# Side-chain replacements in a nanobody against a Parcubacteria ATP synthase subunit

The target is an ATP synthase F1 complex delta/epsilon subunit N-terminal domain-containing protein from the Parcubacteria group.

Target sequence: MNTEKTTVTTTGRVIVGRVPDLKVVVRDREGVLYEGVAQSVTSYNTTGEFDILPLHANFISIITGKIIIRSEGISARTIQLQTGILKVSENTVEVYLGILR

Starting nanobody (VHH): QVQLQESGGGLVQPGGSLRLSCAASGFIDSILAMGWFRQAPGKEREFVAASAFFGTTTNYADSVKGRFTISTDNAKNTVYLQMNSLNSGDTAVYYCAASDQSPRFRRNPDESDYWGQGTQVTVSS

Predicted complex (target, then binder):
Amino acid sequence: MNTEKTTVTTTGRVIVGRVPDLKVVVRDREGVLYEGVAQSVTSYNTTGEFDILPLHANFISIITGKIIIRSEGISARTIQLQTGILKVSENTVEVYLGILR
Amino acid sequence: QVQLQESGGGLVQPGGSLRLSCAASGFIDSILAMGWFRQAPGKEREFVAASAFFGTTTNYADSVKGRFTISTDNAKNTVYLQMNSLNSGDTAVYYCAASDQSPRFRRNPDESDYWGQGTQVTVSS
């Protein structure tokens, strides 16, 4: 069931219509470990739990614990991790595992 | 709470092909990788192939490279193993395995989180 709505981004821009899903890519040094679309990504940093929703402003954070990826039509996926880097840009969440030594 | 069900085993002549399937059910929301091990009579269980379930990373035991292909259908929570050019050394019980802790599948059988019951593959002349 799809609905259209007005979305105000964190920069104040107004978008009318259907917001696109996030693209989510999780990588390490050896390749792509997860790739898909999502309605949200939840993770954790020193300030606590945070959510990334579609059309999120640019953002980068060291993350710990886990990433929870929620997608329409499939079960949510939880990726456990010790530390990683999460970057948001252009409606895409990129997660880099095993980079911080 | 995760159940893995293999299918597709059987008897085949040398040079033949089989396709194994493994469907996951239950509390599957944390599965990140799936793969296959095999155990021949009198031998230890050995790694065959694995795939990141929602990624592109795969790996294979040297003994099956070029002959076996692993693939996934994550909408059906299923992993497949296409086995071509089978020989008598491929005779074994094949076990599906899954991990919910990492999308990087571990080759050590002691580090897999879930196992299927196994399906027999027999290659005989």

Numbering runs sequentially along each chain, without an antibody numbering scheme. All structures and outcomes here are computed, and none has been tested in the lab.

The site covers two stretches of the target. One runs from a loop containing D28, E30, G31 and V32 into the strand L33–E35. The other runs from the loop G73–A76 into the strand R77–Q80, and L97 contributes from another strand.

In the starting model, the binder's CDR1 residue L32 rests on target I79. In CDR2, A52 touches target L33, F54 lies against target Y34 and R77 and pairs its backbone with E35, and T56 and T57 hydrogen-bond to the target's V32 backbone. In CDR3, P103 meets target L33 and I79, while R104 forms salt bridges with target D28 and E30.

## A52L and P103G

Predicted binding verdict for A52L with P103G: improved. In CDR2, the longer leucine reaches target V32 as well as L33, a sensible match for that hydrophobic patch. In CDR3, glycine gives up the proline's contacts with target L33 and I79.

The binder also shifts. Its T56 and T57 release target V32, while its D29 and I31 gain backbone hydrogen bonds to target T78 and R77, and its F54 reaches target I74. The new seating may explain the gain, though this mutant cannot apportion credit. Both replacements are carried forward.

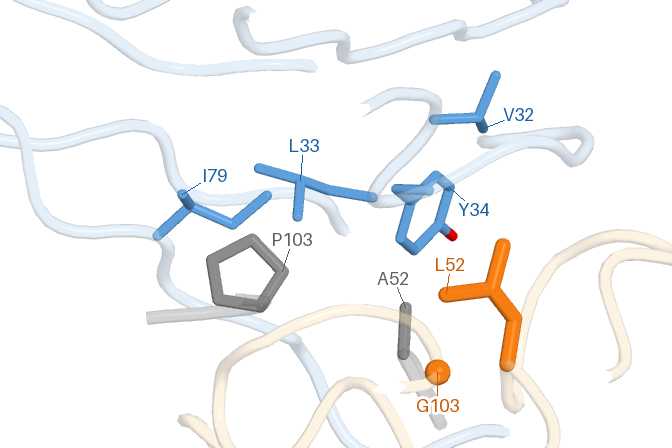
A52L and P103G beside target V32, L33, Y34 and I79, with old side chains in gray, new ones in orange and target residues in blue. The close-ups each come from a single predicted structure, whose polar contacts are dashed; the text goes by what most predictions agree on, which may be fewer bonds.

## I28P and G55A

I28P with G55A may make the binder far weaker than the best design so far. Before the change, CDR1's I28 only grazes target S75 and R77, and CDR2's G55 shares a backbone hydrogen bond with target E35. The mutant has no reliable pose to inspect. Proline restricts the backbone and alanine disfavors some conformations open to glycine, so either could disturb its loop. Neither is kept.

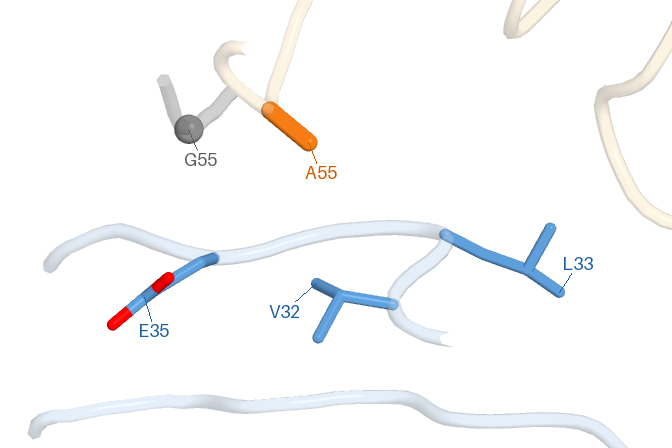
G55A near target V32, L33 and E35.

## F53L and S102T

Predicted binding by the F53L/S102T mutant far surpasses that of the best design so far. CDR2 position 53 only brushes target R77, whether it holds phenylalanine or leucine. In CDR3, serine's faint touch on target L33 disappears with threonine. These contacts do not explain the gain, although an effect on loop shape is possible. Both replacements stay.

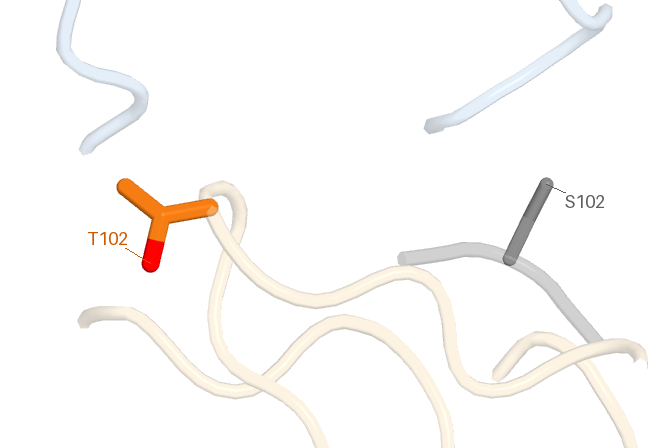
S102T, with the old binder overlaid on the new pose and no target residue close enough to draw.

## R106L

For R106L, the computed binding verdict is an improvement. Neither arginine nor leucine at this CDR3 position holds a lasting contact with the target. However, the binder's nearby R104 gains a hydrogen bond to the backbone of target V32, which suggests that leucine helps indirectly by changing how the loop sits. R106L joins the best design so far.

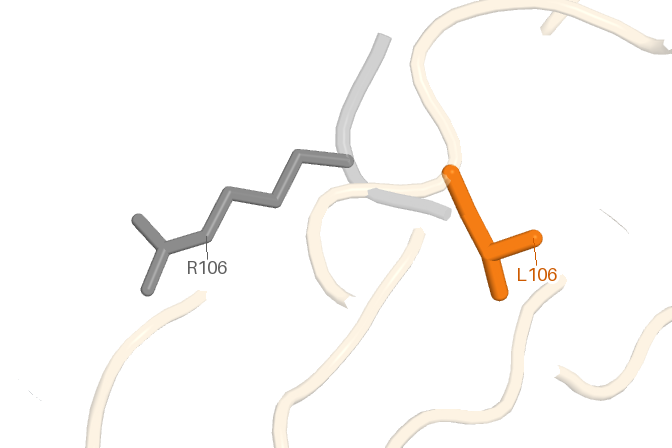
R106L, with the old binder overlaid on the new pose and no target residue within drawing range.

## L32D and F54L

L32D with F54L is expected to leave the binder much weaker than the best design so far. The binder's L32 in CDR1 lies against target R77 and I79. Its F54 in CDR2 fits among target Y34, I74 and R77 while pairing its backbone with E35.

No dependable pose emerges for the mutant. Aspartate would bring a charge next to hydrophobic I79, and leucine lacks the broad ring that suits a tyrosine and the flat face of an arginine. Either could be costly, and both are dropped.

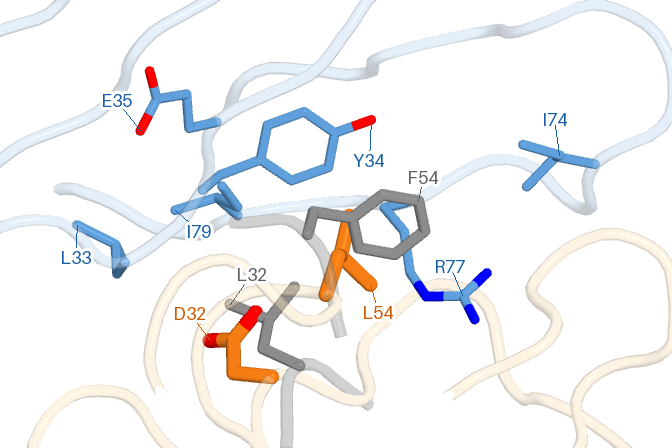
F54L and L32D overlaid on the earlier pose, near target L33, Y34, E35, I74, R77 and I79.

## S30N and F105K

Modelled binding by the S30N/F105K mutant resembles that of the best design so far. CDR1 position 30 skims target T78 as either serine or asparagine. In CDR3, F105 rests against target E30, whereas lysine only grazes it despite the complementary charge. The binder's L52 also loses touch with target V32. These small changes appear tolerable, but the pair is not adopted.

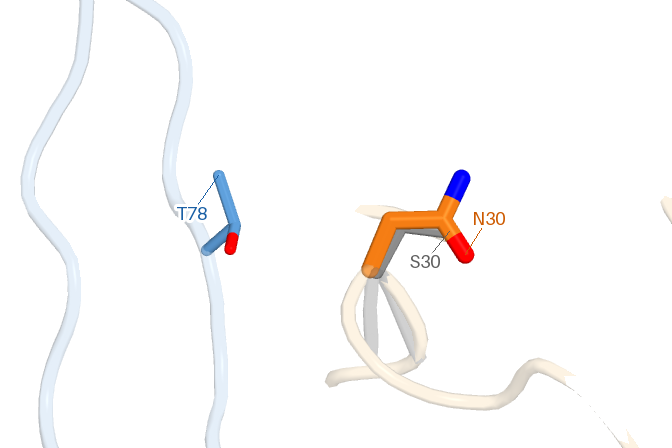
S30N beside target T78.

## G55A and Q101P

The predicted verdict on G55A with Q101P is much worse binding. In CDR2, A55 leans on target V32 in place of glycine's backbone bond to E35, and the binder's L52 loses V32. In CDR3, Q101 donates a hydrogen bond to the backbone of target Q80. Proline has no donor and merely brushes target L33. Losing polar anchors in both loops could explain the result. Both replacements are discarded.

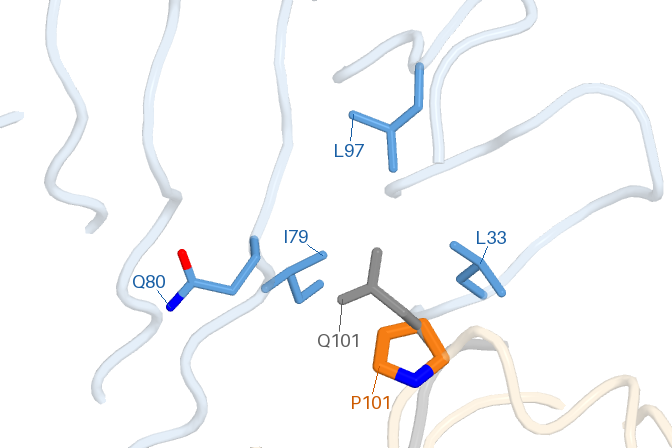
Q101P near target L33, I79, Q80 and L97.

## F105R

F105R may leave the binder about as potent as the best design so far. Where phenylalanine simply lies against target E30, arginine forms salt bridges with target D28 and E30 and hydrogen-bonds to the V32 backbone.

That chemistry suits an acidic loop, but the binder's R104 loses its own bond to V32, its Q101 releases target Q80, and its L52 leaves V32. The gains and losses seem to cancel, which is why a new salt bridge needs judging alongside the whole interface. F105 stays.

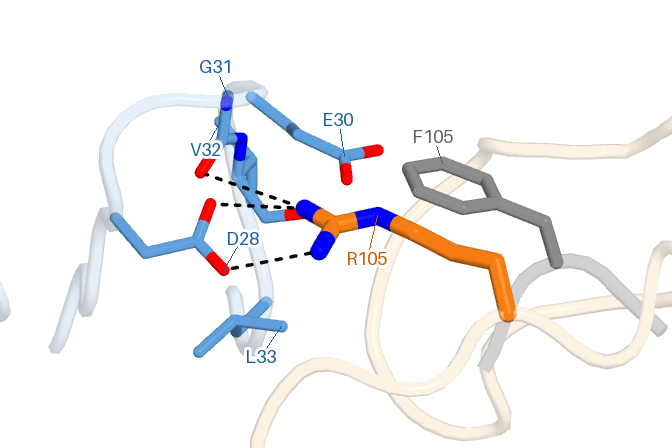
F105R beside target D28, E30, G31, V32 and L33.

## I31V and F105S

Computed binding by the I31V/F105S mutant falls far behind that of the best design so far. The binder's I31 hydrogen-bonds through its backbone to target R77, and its F105 covers target E30. The mutant cannot be placed with confidence.

Valine retains the same backbone groups but might support CDR1 differently. Serine is much smaller than the phenylalanine, lysine and arginine tolerated at 105. The cause remains unresolved, and neither replacement is retained.

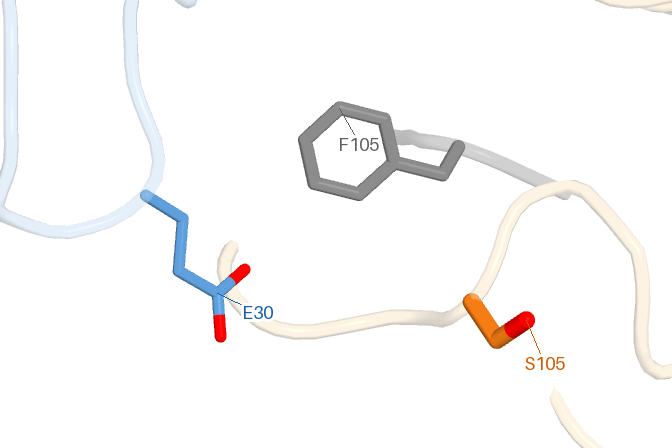
F105S overlaid on the earlier pose, beside target E30.

## I28T and G55A

With I28T and G55A, the modelled verdict is sharply worsened binding. The binder's I28, now resting on target S75, gives way to a threonine that makes a backbone hydrogen bond to target R77. A55 again trades the E35 backbone bond for contact with target V32.

Other contacts loosen too: binder L32 leaves target R77, binder L52 leaves target V32, and the binder's framework N74 leaves target I74. The new contacts apparently cannot offset these losses, and the pair is set aside.

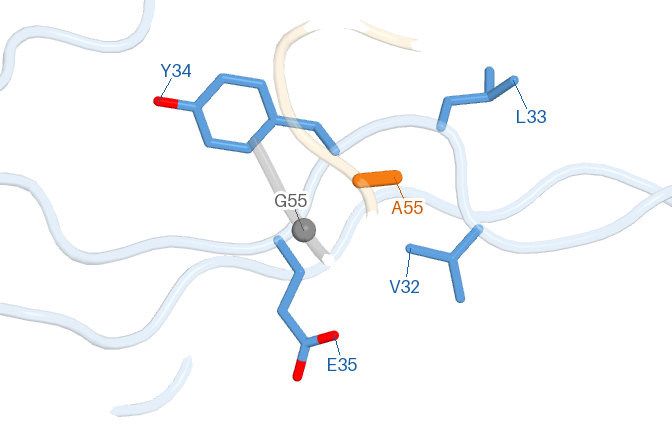
G55A among target V32, L33, Y34 and E35.

## I28M and F54S

I28M with F54S is predicted to make the binder far less potent than the best design so far. The replaced side chains are I28, against target S75, and F54, among target Y34, I74 and R77. No trustworthy pose results. Methionine stays hydrophobic, while serine removes an entire aromatic ring, so F54S is the likelier suspect on chemical grounds alone. Neither goes forward.

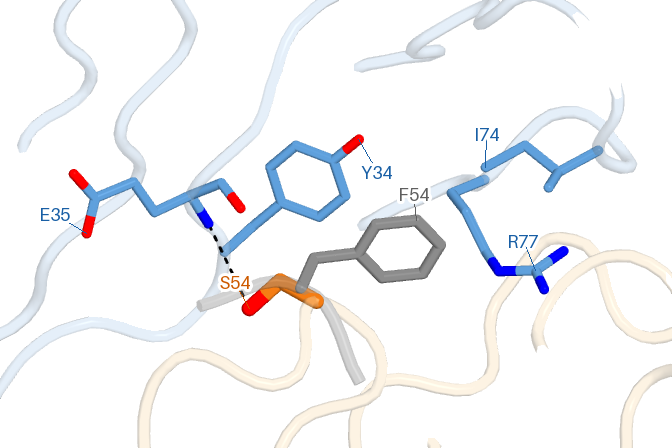
F54S near target Y34, E35, I74 and R77.

## I28D and R104H

Predicted binding by the I28D/R104H mutant trails the best design so far by a wide margin. Aspartate at binder position 28 exchanges the contact with target S75 for a backbone hydrogen bond to R77, and binder N74 loses target I74.

The binder's R104 has a salt bridge to target D28, hydrogen bonds to the G31 and V32 backbone, and a contact with L33. Histidine, shorter and mostly uncharged, maintains none of these. That is a plausible cause, though I28D may contribute. Both are dropped.

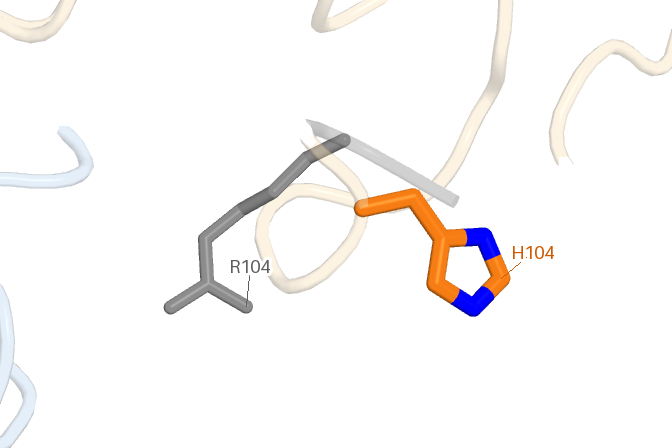
R104H, with the old binder overlaid on the new pose and no target residue near enough to show.

## I31Y and G55S

The computed verdict for I31Y with G55S is much poorer binding. Both original residues use their backbones, I31 to bond with target R77 and G55 with target E35. The mutant's pose is too uncertain to interpret. A bulky tyrosine or a side chain added at 55 might push these backbones out of alignment. The best design so far stands.

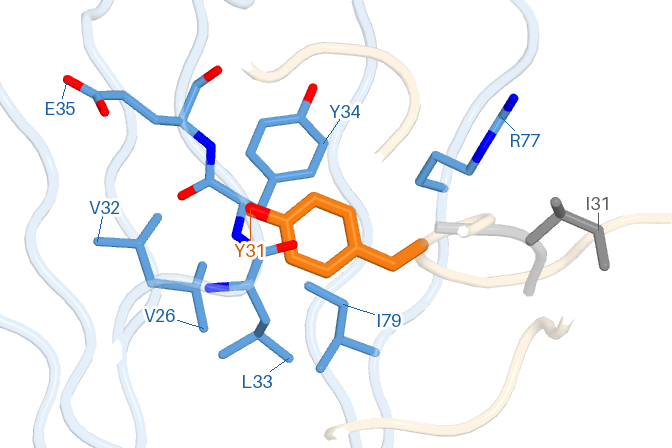
I31Y overlaid on the earlier pose, with surrounding target residues including L33, Y34, R77 and I79.

## Q101D

Q101D may render the binder less potent than the best design so far. Glutamine's hydrogen bond to the target Q80 backbone disappears, and aspartate finds no lasting partner. The binder's R104 also loses its bond to target V32. Aspartate is shorter and lacks an amide donor, so this single replacement suggests that reach and hydrogen bonding matter here. Q101 is retained.

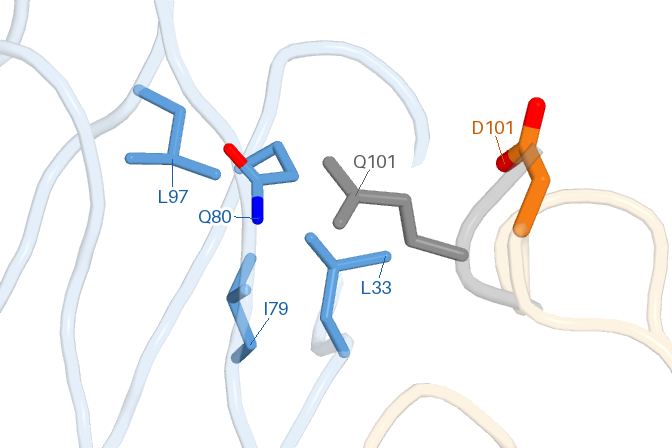
Q101D near target L33, I79, Q80 and L97.

## L52A

Modelled binding by the L52A mutant lags far behind the best design so far. This reversion removes leucine's contacts with target V32 and L33, and alanine makes no stable contact in their place. The binder's R104 gains a salt bridge to target E30 but loses its bond to V32, and binder N74 leaves target I74.

Tested alone, the reversion shows that leucine matters in this background, probably by filling the hydrophobic patch. Losing only its V32 contact is tolerated in other mutants, which points toward L33 as the more important partner. L52 stays.

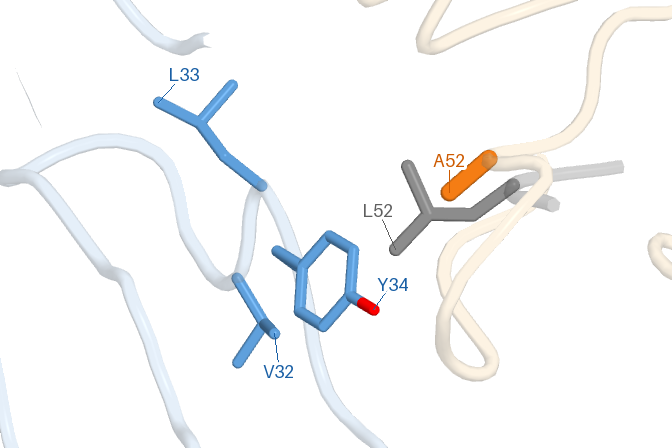
L52A beside target V32, L33 and Y34.

## G55A and R104S

For G55A with R104S, the predicted verdict is greatly worsened binding. A55 once more touches target V32 instead of bonding to E35, and serine keeps none of R104's contacts with target D28, G31, V32 and L33. The binder shifts, separating its L52 from target V32, its N74 from target I74 and its Q101 from target Q80. Either replacement could start that movement, and neither is kept.

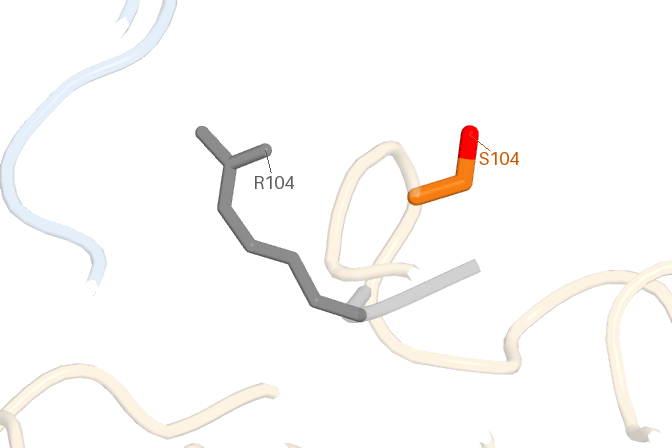
R104S, with the old binder overlaid on the new pose and no target residue close enough to appear.

## The final design

The best design overall carries A52L, F53L, S102T, P103G and R106L. Its predicted binding is far better than the starting nanobody's, and its interface is modelled with confidence.

Final sequence: QVQLQESGGGLVQPGGSLRLSCAASGFIDSILAMGWFRQAPGKEREFVAASLLFGTTTNYADSVKGRFTISTDNAKNTVYLQMNSLNSGDTAVYYCAASDQTGRFLRNPDESDYWGQGTQVTVSS

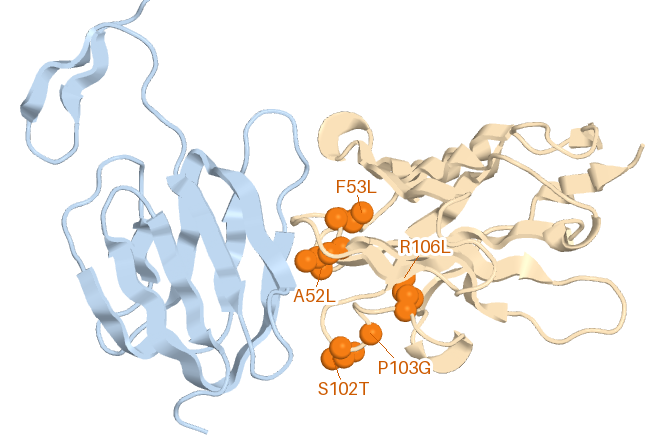
The final complex, with the target in pale blue, the binder in pale orange and the side chains changed from the start as orange spheres.

## What this target wants from a binder

The predictions favor a binder that lays its backbone along the target's strands and fills the adjacent hydrophobic patches. The binder's D29 and I31 hydrogen-bond to target T78 and R77, while its F54 and G55 pair with target E35.

The clearest side-chain preferences come from single replacements. Leucine beats alanine at binder position 52, over target V32 and L33. Glutamine beats aspartate at 101, where it reaches the target Q80 backbone. Leucine beats arginine at 106, without steadily touching the target.

The models also favor hydrophobic I28, I31 and L32 in CDR1, an aromatic ring at 54 among target Y34, I74 and R77, glycine at 55, and arginine at 104 facing the target's acidic loop. Every mutant altering these positions fares far worse, but each carries a second replacement, so their individual importance is inferred. L53, T102 and G103 arrive in favorable pairs, and their separate contributions are unknown.

Binder position 105 accepts phenylalanine, arginine or lysine, and position 30 appears to tolerate asparagine. The predictions argue against shrinking 52, 54 or 104, adding a side chain at 55, placing an acid at 32 or 101, or gaining a salt bridge at the expense of packing and hydrogen bonds already in place.